# Side-chain swaps in a minibinder against a bacterial LUD domain-containing protein

The target is a bacterial LUD domain-containing protein: MKELKEWLKEKQVERTIKALQGNGFQVRYFPEKSQAREYILSQIPQHATVGIGGSLTLGEIGLFEGLRNLQINLINPSSKKLSREEAYNLRRQALTADIFLTGTNALTEDGHIYNIDASGNRVGAMFFGPQKVLVVAGTNKIVKDVTDARRRIKEIAAPMNARRLGYKTPCVELGQCVECKPPESMCNVTVIIEKKPRSTDLEIVLIGESLGL

The starting minibinder is: NEDDDLSPAERQALDVEMRQLMREIYPLIGNNMELQEPLFDIVDKKSKKSKRARIAALKAMLAALQQ

The predicted pose of the binder on its target:
Amino acid sequence: MKELKEWLKEKQVERTIKALQGNGFQVRYFPEKSQAREYILSQIPQHATVGIGGSLTLGEIGLFEGLRNLQINLINPSSKKLSREEAYNLRRQALTADIFLTGTNALTEDGHIYNIDASGNRVGAMFFGPQKVLVVAGTNKIVKDVTDARRRIKEIAAPMNARRLGYKTPCVELGQCVECKPPESMCNVTVIIEKKPRSTDLEIVLIGESLGL
Amino acid sequence: NEDDDLSPAERQALDVEMRQLMREIYPLIGNNMELQEPLFDIVDKKSKKSKRARIAALKAMLAALQQ
């Protein structure tokens, strides 16, 4: 049973990597999160400005402990104890980082990066602003196509994330998406990155574990 | 382990050197699992090898890959 599930996942991963590469993205695959963490840390030059997009995946791979040991300029708008104004200013500053580290809501088997965001800063930085972007994802983020991506996000990731962050959106109250409206809505900006953006060195770090939401 | 005698500055300098070597190795090995496994054996933080021993191993690996 475990061998059959691993074989199926392996084939899905292979298809997804090939499709992403065919769309011009660079893709690195690591079976284990510790391997991905060491790779990511090795890609950050001394004294770089490093921006952080909100993602449970980055914390789950132990990345922040490693970042503390580097000589870098860390811009983390999700850091605790920030005022609303401080967090907003950091989100803007992250758009000019040398390297931007983030997760993704979904990766499609036909090689697209799919995200839904509230403020738009994370998704904007993924395609323009930072010189280099590392998009970190567990294999649980792989979905068939953009239709499945939207369903996964609206039915699973978004309600869980809204609850985790303490929001009182209708999806948190009901445990399911009801396509709520402003001003309560958190699913406000949808971005599909179909091919590598010309001005951004975008690389996907795919990990053979279930990570994040 | 000789790492216990390193100053914070020495640890940082060795960590910088290891990361630079890894940055040079990764493009040469790509997603090839047979080549990635030896690399991770060298850099595994659970290893009892010192940072200097790991750097020597990384230098040897890089030299072999560039032949």
């Amino acid at each position: 049973m475990k061998e059959l599930k691993e074989w199926l996942k392996e084939k899905q991963v292979e298809r997804t990597i090939k499709a992403l590469q065919g769309n011009g993205f660079q893709v690195r695959y690591f079976p284990e999160k510790s391997q991905a963490r060491e790779y990511i840390l090795s890609q950050i030059p001394q004294h770089a400005t490093v921006g952080i997009g909100g993602s449970l995946t980055l914390g789950e791979i132990g990345l922040f402990e490693g970042l503390r040991n580097l000589q870098i300029n860390l811009i983390n708008p999700s850091s605790k104890k920030l005022s609303r104004e401080e967090a907003y200013n950091l989100r803007r500053q992250a758009l000019t980082a040398d390297i931007f580290l983030t997760g993704t809501n979904a990766l499609t088997e036909d090689g697209h990066i799919y995200n839904i965001d509230a403020s738009g800063n994370r998704v904007g930085a993924m395609f323009f602003g930072p010189q280099k972007v590392l998009v970190v994802a567990g294999t649980n983020k792989i979905v068939k196509d953009v239709t499945d991506a939207r369903r996964r996000i609206k039915e699973i990731a978004a309600p869980m994330n809204a609850r985790r962050l303490g929001y009182k959106t209708p999806c948190v109250e009901l445990g399911q998406c009801v396509e709520c409206k402003p001003p309560e809505s958190m699913c406000n900006v949808t971005v599909i990155i179909e091919k590598k953006p010309r001005s951004t060195d975008l690389e996907i770090v795919l990990i053979g574990e279930s990570l994040g939401l | 382990n000789e790492d216990d005698d390193l100053s914070p500055a020495e640890r940082q300098a060795l960590d910088v050197e290891m990361r630079q070597l890894m940055r040079e190795i990764y493009p040469l090995i790509g997603n090839n699992m047979e080549l990635q496994e030896p690399l991770f054996d060298i850099v595994d933080k659970k290893s009892k090898k010192s940072k200097r021993a790991r750097i020597a191993a990384l230098k040897a690996m890089l030299a072999a890959l560039q032949q």

Every structure and binding effect described here is predicted by computation, not measured.

1. In what direction, if any, would swapping the binder's isoleucine 29 to phenylalanine, glutamine 36 to methionine and lysine 45 to glutamine move binding? Prediction: Sharply downward from the starting design, which remains the current lead. Binder Ile29 only grazes target Arg28, and binder Gln36 grazes target Tyr29 and Phe30. Binder Lys45 forms a salt bridge with target Glu38, which neutral glutamine cannot do. The variant has no reliable modelled placement, so the contacts cannot show which swap matters.

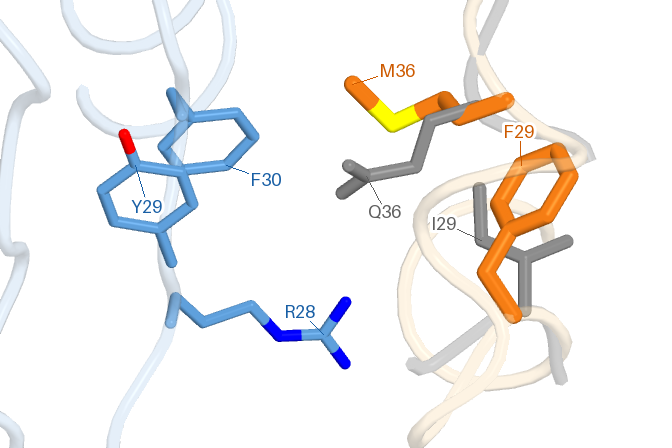
Binder glutamine 36 to methionine and isoleucine 29 to phenylalanine are overlaid on the earlier pose, with old side chains gray, new ones orange and target Arg28, Tyr29 and Phe30 blue. Throughout, dashed lines are the polar contacts of just the one model drawn; the text goes by what most predictions agree on, which may be fewer bonds.

2. Can a design with methionine 22 to arginine and glutamate 34 to alanine out-bind the current lead? Prediction: No, it falls short. Binder Met22 rests against target Glu38 and Ser42. Arginine keeps the serine contact and forms a salt bridge with the glutamate, while binder position 34 has no lasting contact either way. The charge pair may not repay the cost of shedding water, though the alanine could also be responsible.

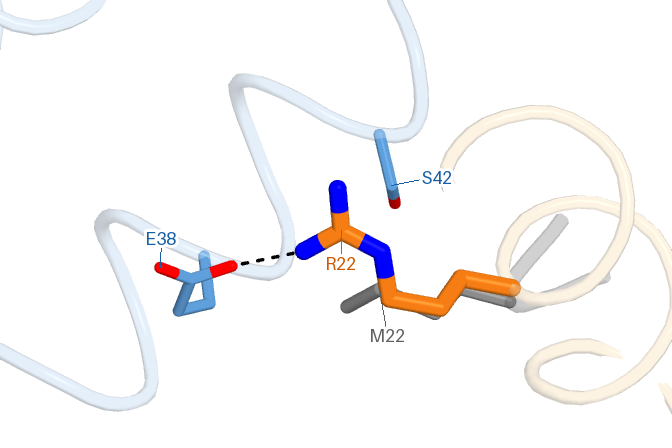
Binder methionine 22 to arginine is shown beside target Glu38 and Ser42.

3. If tyrosine 26 to histidine, asparagine 31 to arginine and glutamine 36 to alanine were made together, would binding suffer? Prediction: Yes, severely. Binder Tyr26 lies against target Phe30 and Tyr39, and binder Asn31 hydrogen-bonds to the backbone of target Val27 and Tyr29. Histidine offers a smaller ring, arginine may be too long to replace asparagine, and alanine removes the amide of binder Gln36. These remain possible causes, since no dependable complex emerges.

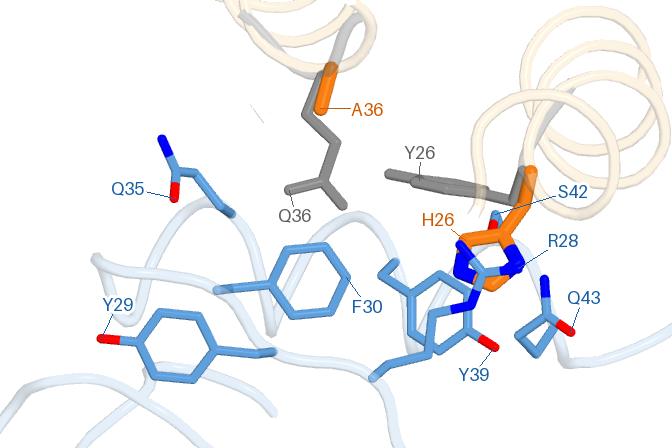
Binder tyrosine 26 to histidine and glutamine 36 to alanine are overlaid on the earlier pose near target Arg28, Tyr29, Phe30 and Tyr39.

4. Is a design with aspartate 5 to lysine and tyrosine 26 to threonine an improvement on the current lead? Prediction: Yes, an improvement, and both swaps carry forward. Binder position 5, in a loop, makes no persistent contact. In the first helix, Thr26 keeps the backbone hydrogen bond to target Arg28 and the packing against target Tyr39, but leaves target Phe30. Binder Gln36 now meets that ring and bonds to the backbone of target Tyr29, while binder Phe40 reaches target Glu38. These gains may outweigh the lost links from binder Gly30 and Lys45 to target Arg28 and Glu38, respectively.

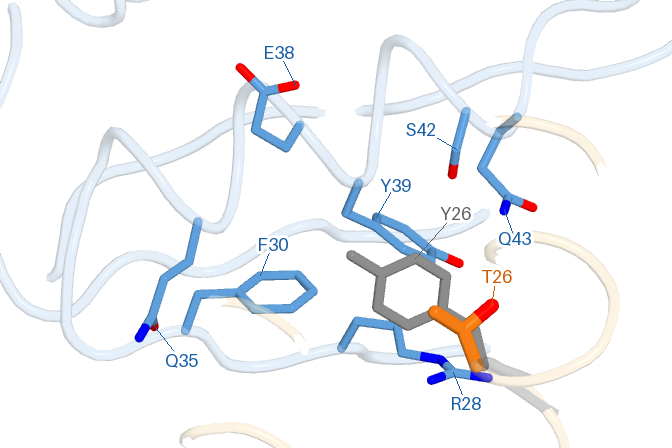
Binder tyrosine 26 to threonine is shown with target Arg28, Phe30 and Tyr39.

5. Which way, if any, would arginine 11 to lysine and threonine 26 to tyrosine move binding? Prediction: Downward. Binder position 11 has no regular partner before or after. Tyrosine regains target Phe30 and leans on target Arg28, but binder Gln36 loses target Tyr29 and Phe30, and binder Phe40 loses target Glu38. In this setting, the larger ring seems to come at the second helix's expense.

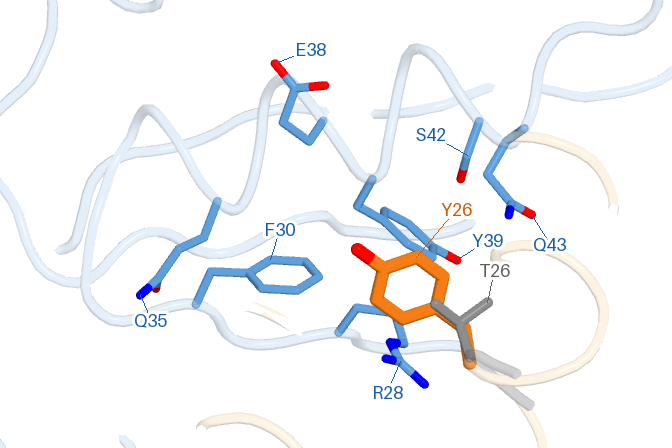
Binder threonine 26 to tyrosine is shown among target Arg28, Phe30, Glu38 and Tyr39.

6. Can the variant with glutamine 20 to glutamate and threonine 26 to tyrosine out-bind the current lead? Prediction: No, it binds less well. Neither residue at binder position 20 steadily engages the target. Tyrosine again covers target Phe30 and Tyr39, and the same contacts of binder Gln36 and Phe40 disappear. The repetition points toward the shared tyrosine swap, although it is not tested alone.

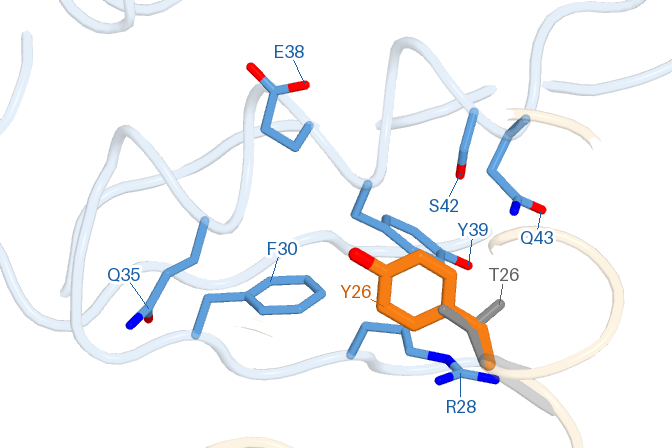
Binder threonine 26 to tyrosine appears beside target Arg28, Phe30 and Tyr39.

7. If threonine 26 to tyrosine, glutamate 37 to glutamine and proline 38 to alanine were made, would binding suffer? Prediction: No, it would improve greatly, and this design becomes the current lead. Binder Tyr26 sits against target Arg28, Phe30 and Tyr39, yet this time binder Gln36 keeps its contacts and adds a hydrogen bond to target Arg28. The new Gln37 hydrogen-bonds to target Gln35. Binder Gln12 and Gly30 recover their bonds to target Gln71 and Arg28, respectively, though binder Phe40 leaves target Phe30. Binder Ala38 has no lasting contact, but replacing proline, which lacks a backbone NH, may let the second helix settle in a way that accommodates tyrosine. The swaps' separate contributions are unknown.

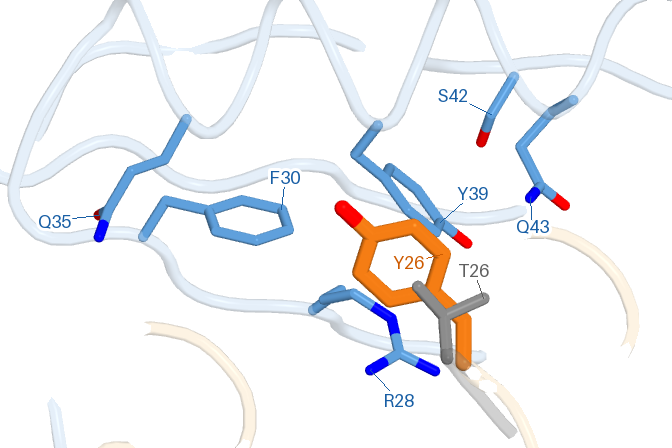
Binder threonine 26 to tyrosine is drawn with target Arg28, Phe30, Gln35 and Tyr39.

8. Would glutamine 12 to glutamate, valine 16 to histidine and glutamine 36 to tyrosine improve on the current lead? Prediction: No, a long step backward. Binder Gln12 bonds to target Gln71, and binder Val16 touches target Gln46. Binder Gln36 fits among target Arg28, Tyr29 and Phe30, where a bulky tyrosine probably cannot reproduce its hydrogen bonds. The variant's placement is too uncertain to confirm this.

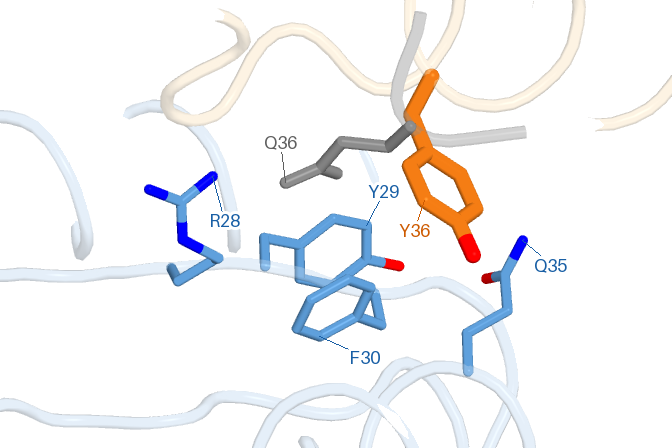
Binder glutamine 36 to tyrosine is overlaid on the earlier pose beside target Arg28, Tyr29, Phe30 and Gln35.

9. In what direction, if any, would valine 16 to glutamine and arginine 23 to leucine move binding? Prediction: Steeply downward. Binder Gln16 gains a hydrogen bond to target Gln46. Binder Leu23 still touches target Gln43 but loses arginine's packing against target Ser42 and its bond to that residue's backbone. Binder Arg19 and Asn31 also stop resting on target Leu70 and Arg28, respectively. Leucine's side chain cannot donate a hydrogen bond, which may account for part of the decline.

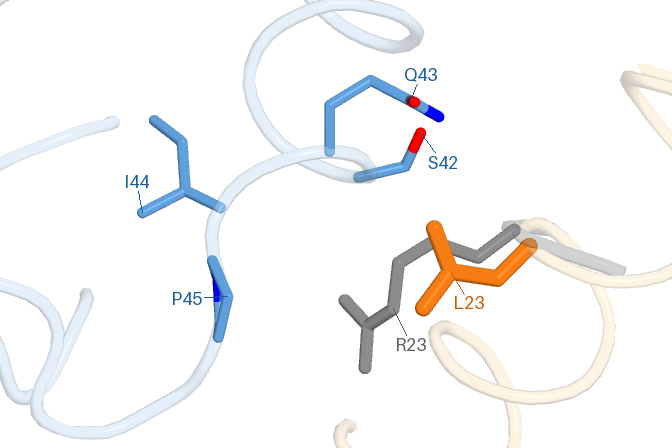
Binder arginine 23 to leucine is shown with target Ser42, Gln43, Ile44 and Pro45.

10. Can a design with arginine 19 to asparagine and phenylalanine 40 to lysine out-bind the current lead? Prediction: No, it falls far short. The shorter binder Asn19 keeps target Ser42 but no longer reaches target Leu70. Binder Lys40 keeps target Gln35 and forms a salt bridge with target Glu32, giving up the ring's packing against target Ser34 and Glu38. Binder Arg23 and Tyr26 gain bonds to the target backbone, but contacts around target Arg28 thin out. The new polar links apparently cannot replace what is lost.

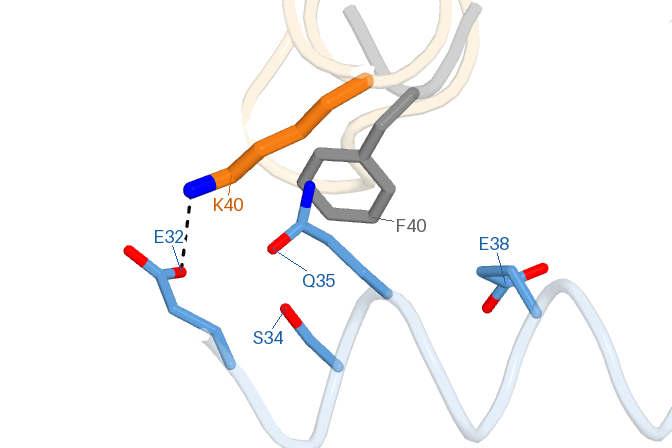
Binder phenylalanine 40 to lysine is shown with target Glu32, Ser34, Gln35 and Glu38.

11. Would binding suffer with glutamine 12 to phenylalanine, isoleucine 29 to glutamate and glycine 30 to valine? Prediction: Yes, badly. Phenylalanine cannot make a side-chain hydrogen bond to target Gln71. Valine may strain the binder loop where Gly30 bonds through its backbone to target Arg28, whatever attraction the new glutamate has for that arginine. Without a trustworthy complex, these explanations stay tentative.

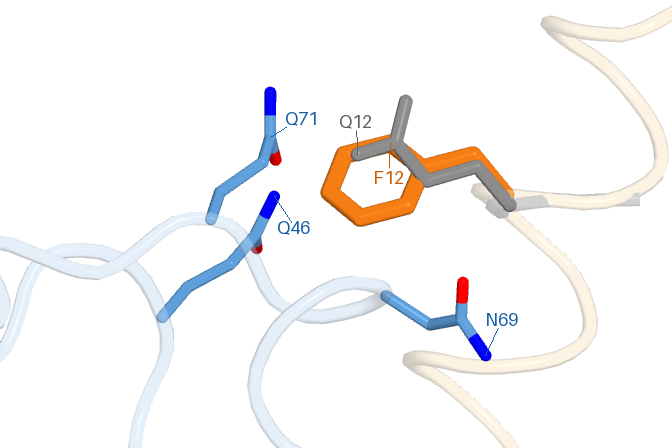
Binder glutamine 12 to phenylalanine is overlaid on the earlier pose near target Gln46, Asn69 and Gln71.

12. Is the variant with proline 27 to leucine and phenylalanine 40 to leucine an improvement on the current lead? Prediction: No, a large step backward. Binder position 27 loses its faint touch on target Arg28, and binder Leu40 trades target Ser34 and Glu38 for target Phe30. Binder Gln12 and Tyr26 lose their hydrogen bonds, although binder Arg19 gains target Leu41 and binder Lys45 pairs with target Glu38. Such scattered changes suggest that the whole binder shifts.

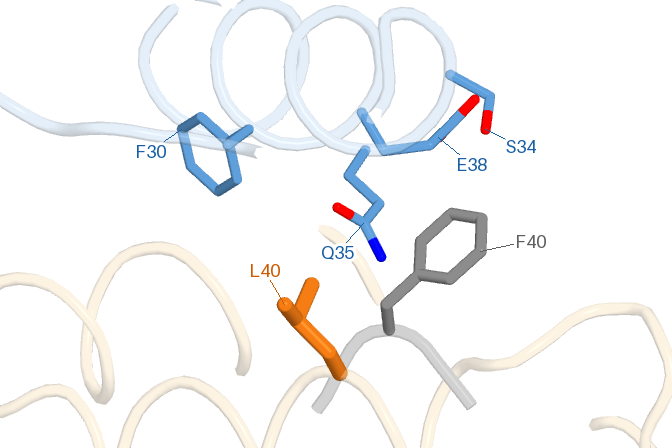
Binder phenylalanine 40 to leucine is shown with target Phe30, Ser34, Gln35 and Glu38.

13. Which way, if any, would arginine 23 to glutamate and methionine 33 to isoleucine move binding? Prediction: Far downward. Like leucine in design 9, glutamate cannot replace arginine as a hydrogen-bond donor to the backbone of target Ser42. Branched isoleucine may also fit target Pro31 less well than the flexible binder Met33 does. No credible arrangement emerges to distinguish these effects.

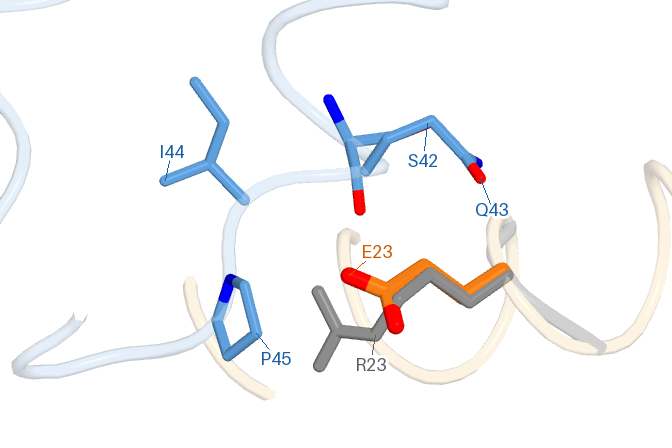
Binder arginine 23 to glutamate is overlaid on the earlier pose beside target Ser42, Gln43, Ile44 and Pro45.

14. Can a design with glutamine 12 to lysine, tyrosine 26 to valine and glutamine 36 to isoleucine out-bind the current lead? Prediction: No, it trails by a wide margin. Binder Tyr26 and Gln36 both engage target Arg28 and Phe30, and the swaps remove the ring and the amide together. Lysine also changes the partner of target Gln71. The new contacts are unresolved, and design 4 cautions against blaming the missing ring alone.

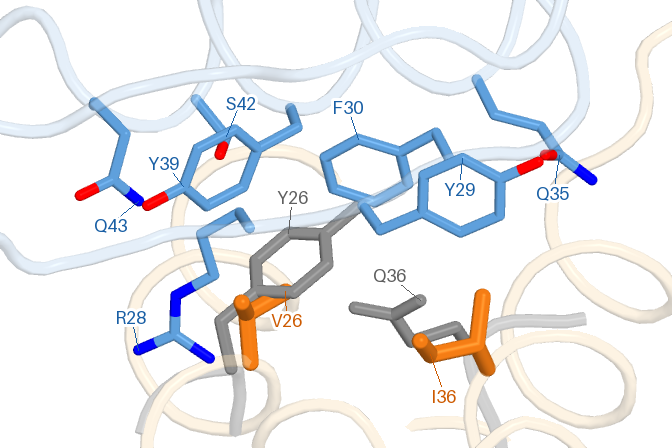
Binder tyrosine 26 to valine and glutamine 36 to isoleucine are shown with target Arg28, Tyr29, Phe30 and Tyr39.

15. If isoleucine 29 to glutamine and glutamine 36 to phenylalanine were made, would binding suffer? Prediction: Yes, heavily. Binder Ile29 only brushes target Arg28, though it might support the binder's own fold. Phenylalanine lacks the polar group to replace the bonds from binder Gln36 to target Arg28 and Tyr29. Either swap could matter, and the variant cannot be positioned with confidence.

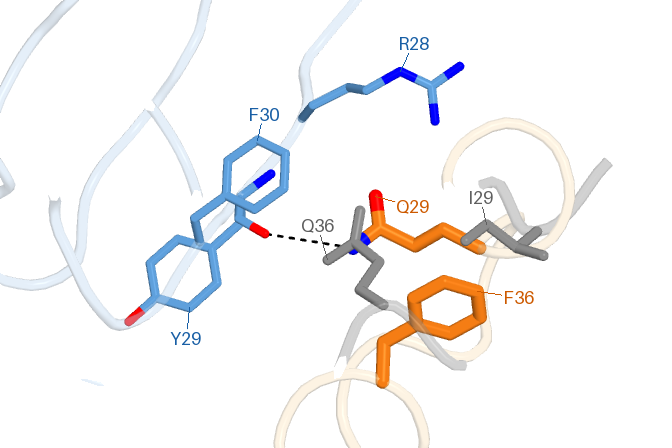
Binder glutamine 36 to phenylalanine and isoleucine 29 to glutamine are shown with target Arg28, Tyr29 and Phe30.

16. Would glycine 30 to serine and phenylalanine 40 to leucine improve on the current lead? Prediction: No, a major setback. Glycine allows backbone shapes that even serine disfavors, so the binder loop beside target Arg28 may be disturbed. Leucine also offers less surface than phenylalanine to target Ser34, Gln35 and Glu38. No convincing complex is available to check either idea.

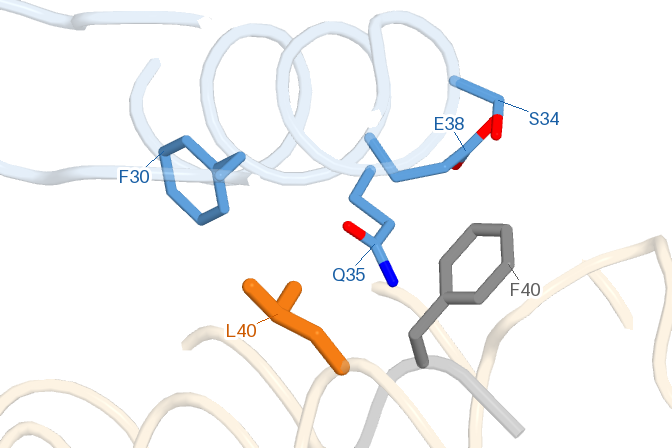
Binder phenylalanine 40 to leucine appears beside target Phe30, Ser34, Gln35 and Glu38.

The best overall is design 7, predicted to bind far better than the start. It carries aspartate 5 to lysine, glutamate 37 to glutamine and proline 38 to alanine, with Tyr26 restored: NEDDKLSPAERQALDVEMRQLMREIYPLIGNNMELQQALFDIVDKKSKKSKRARIAALKAMLAALQQ

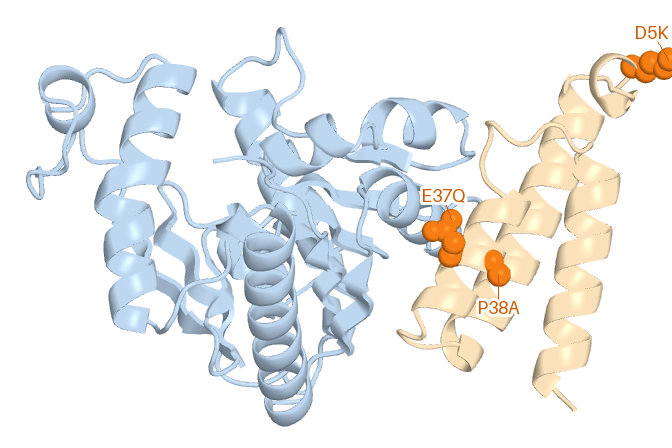
The final complex shows the target in pale blue and the binder in pale orange, with side chains that differ from the start as orange spheres.

Along the target strand from Val27 to Phe30, the predictions favor hydrogen bonding backed by packing: glycine at binder position 30, asparagine at 31 and glutamine at 36. Tyrosine at binder position 26 is favored alongside Gln37, which bonds to target Gln35, and Ala38. With glutamate and proline still at those positions, the threonine design fares better.

Against the target's helix and nearby loops, the favored binder has a long Arg19 reaching target Leu70, an uncharged Met22 against target Glu38, a donor in Arg23 for the backbone of target Ser42, and a broad Phe40 ring across target Ser34, Gln35 and Glu38. Binder Gln12, Val16 and Met33 complete the interface at target Gln71, Gln46 and Pro31, respectively.

The predictions disfavor nonpolar or aromatic replacements for binder Gln36, larger residues at Gly30, and giving up Arg23, Ile29 or Phe40. A new salt bridge is no guarantee of improvement. Because every design combines swaps, each of these preferences is an inference about a residue in its context.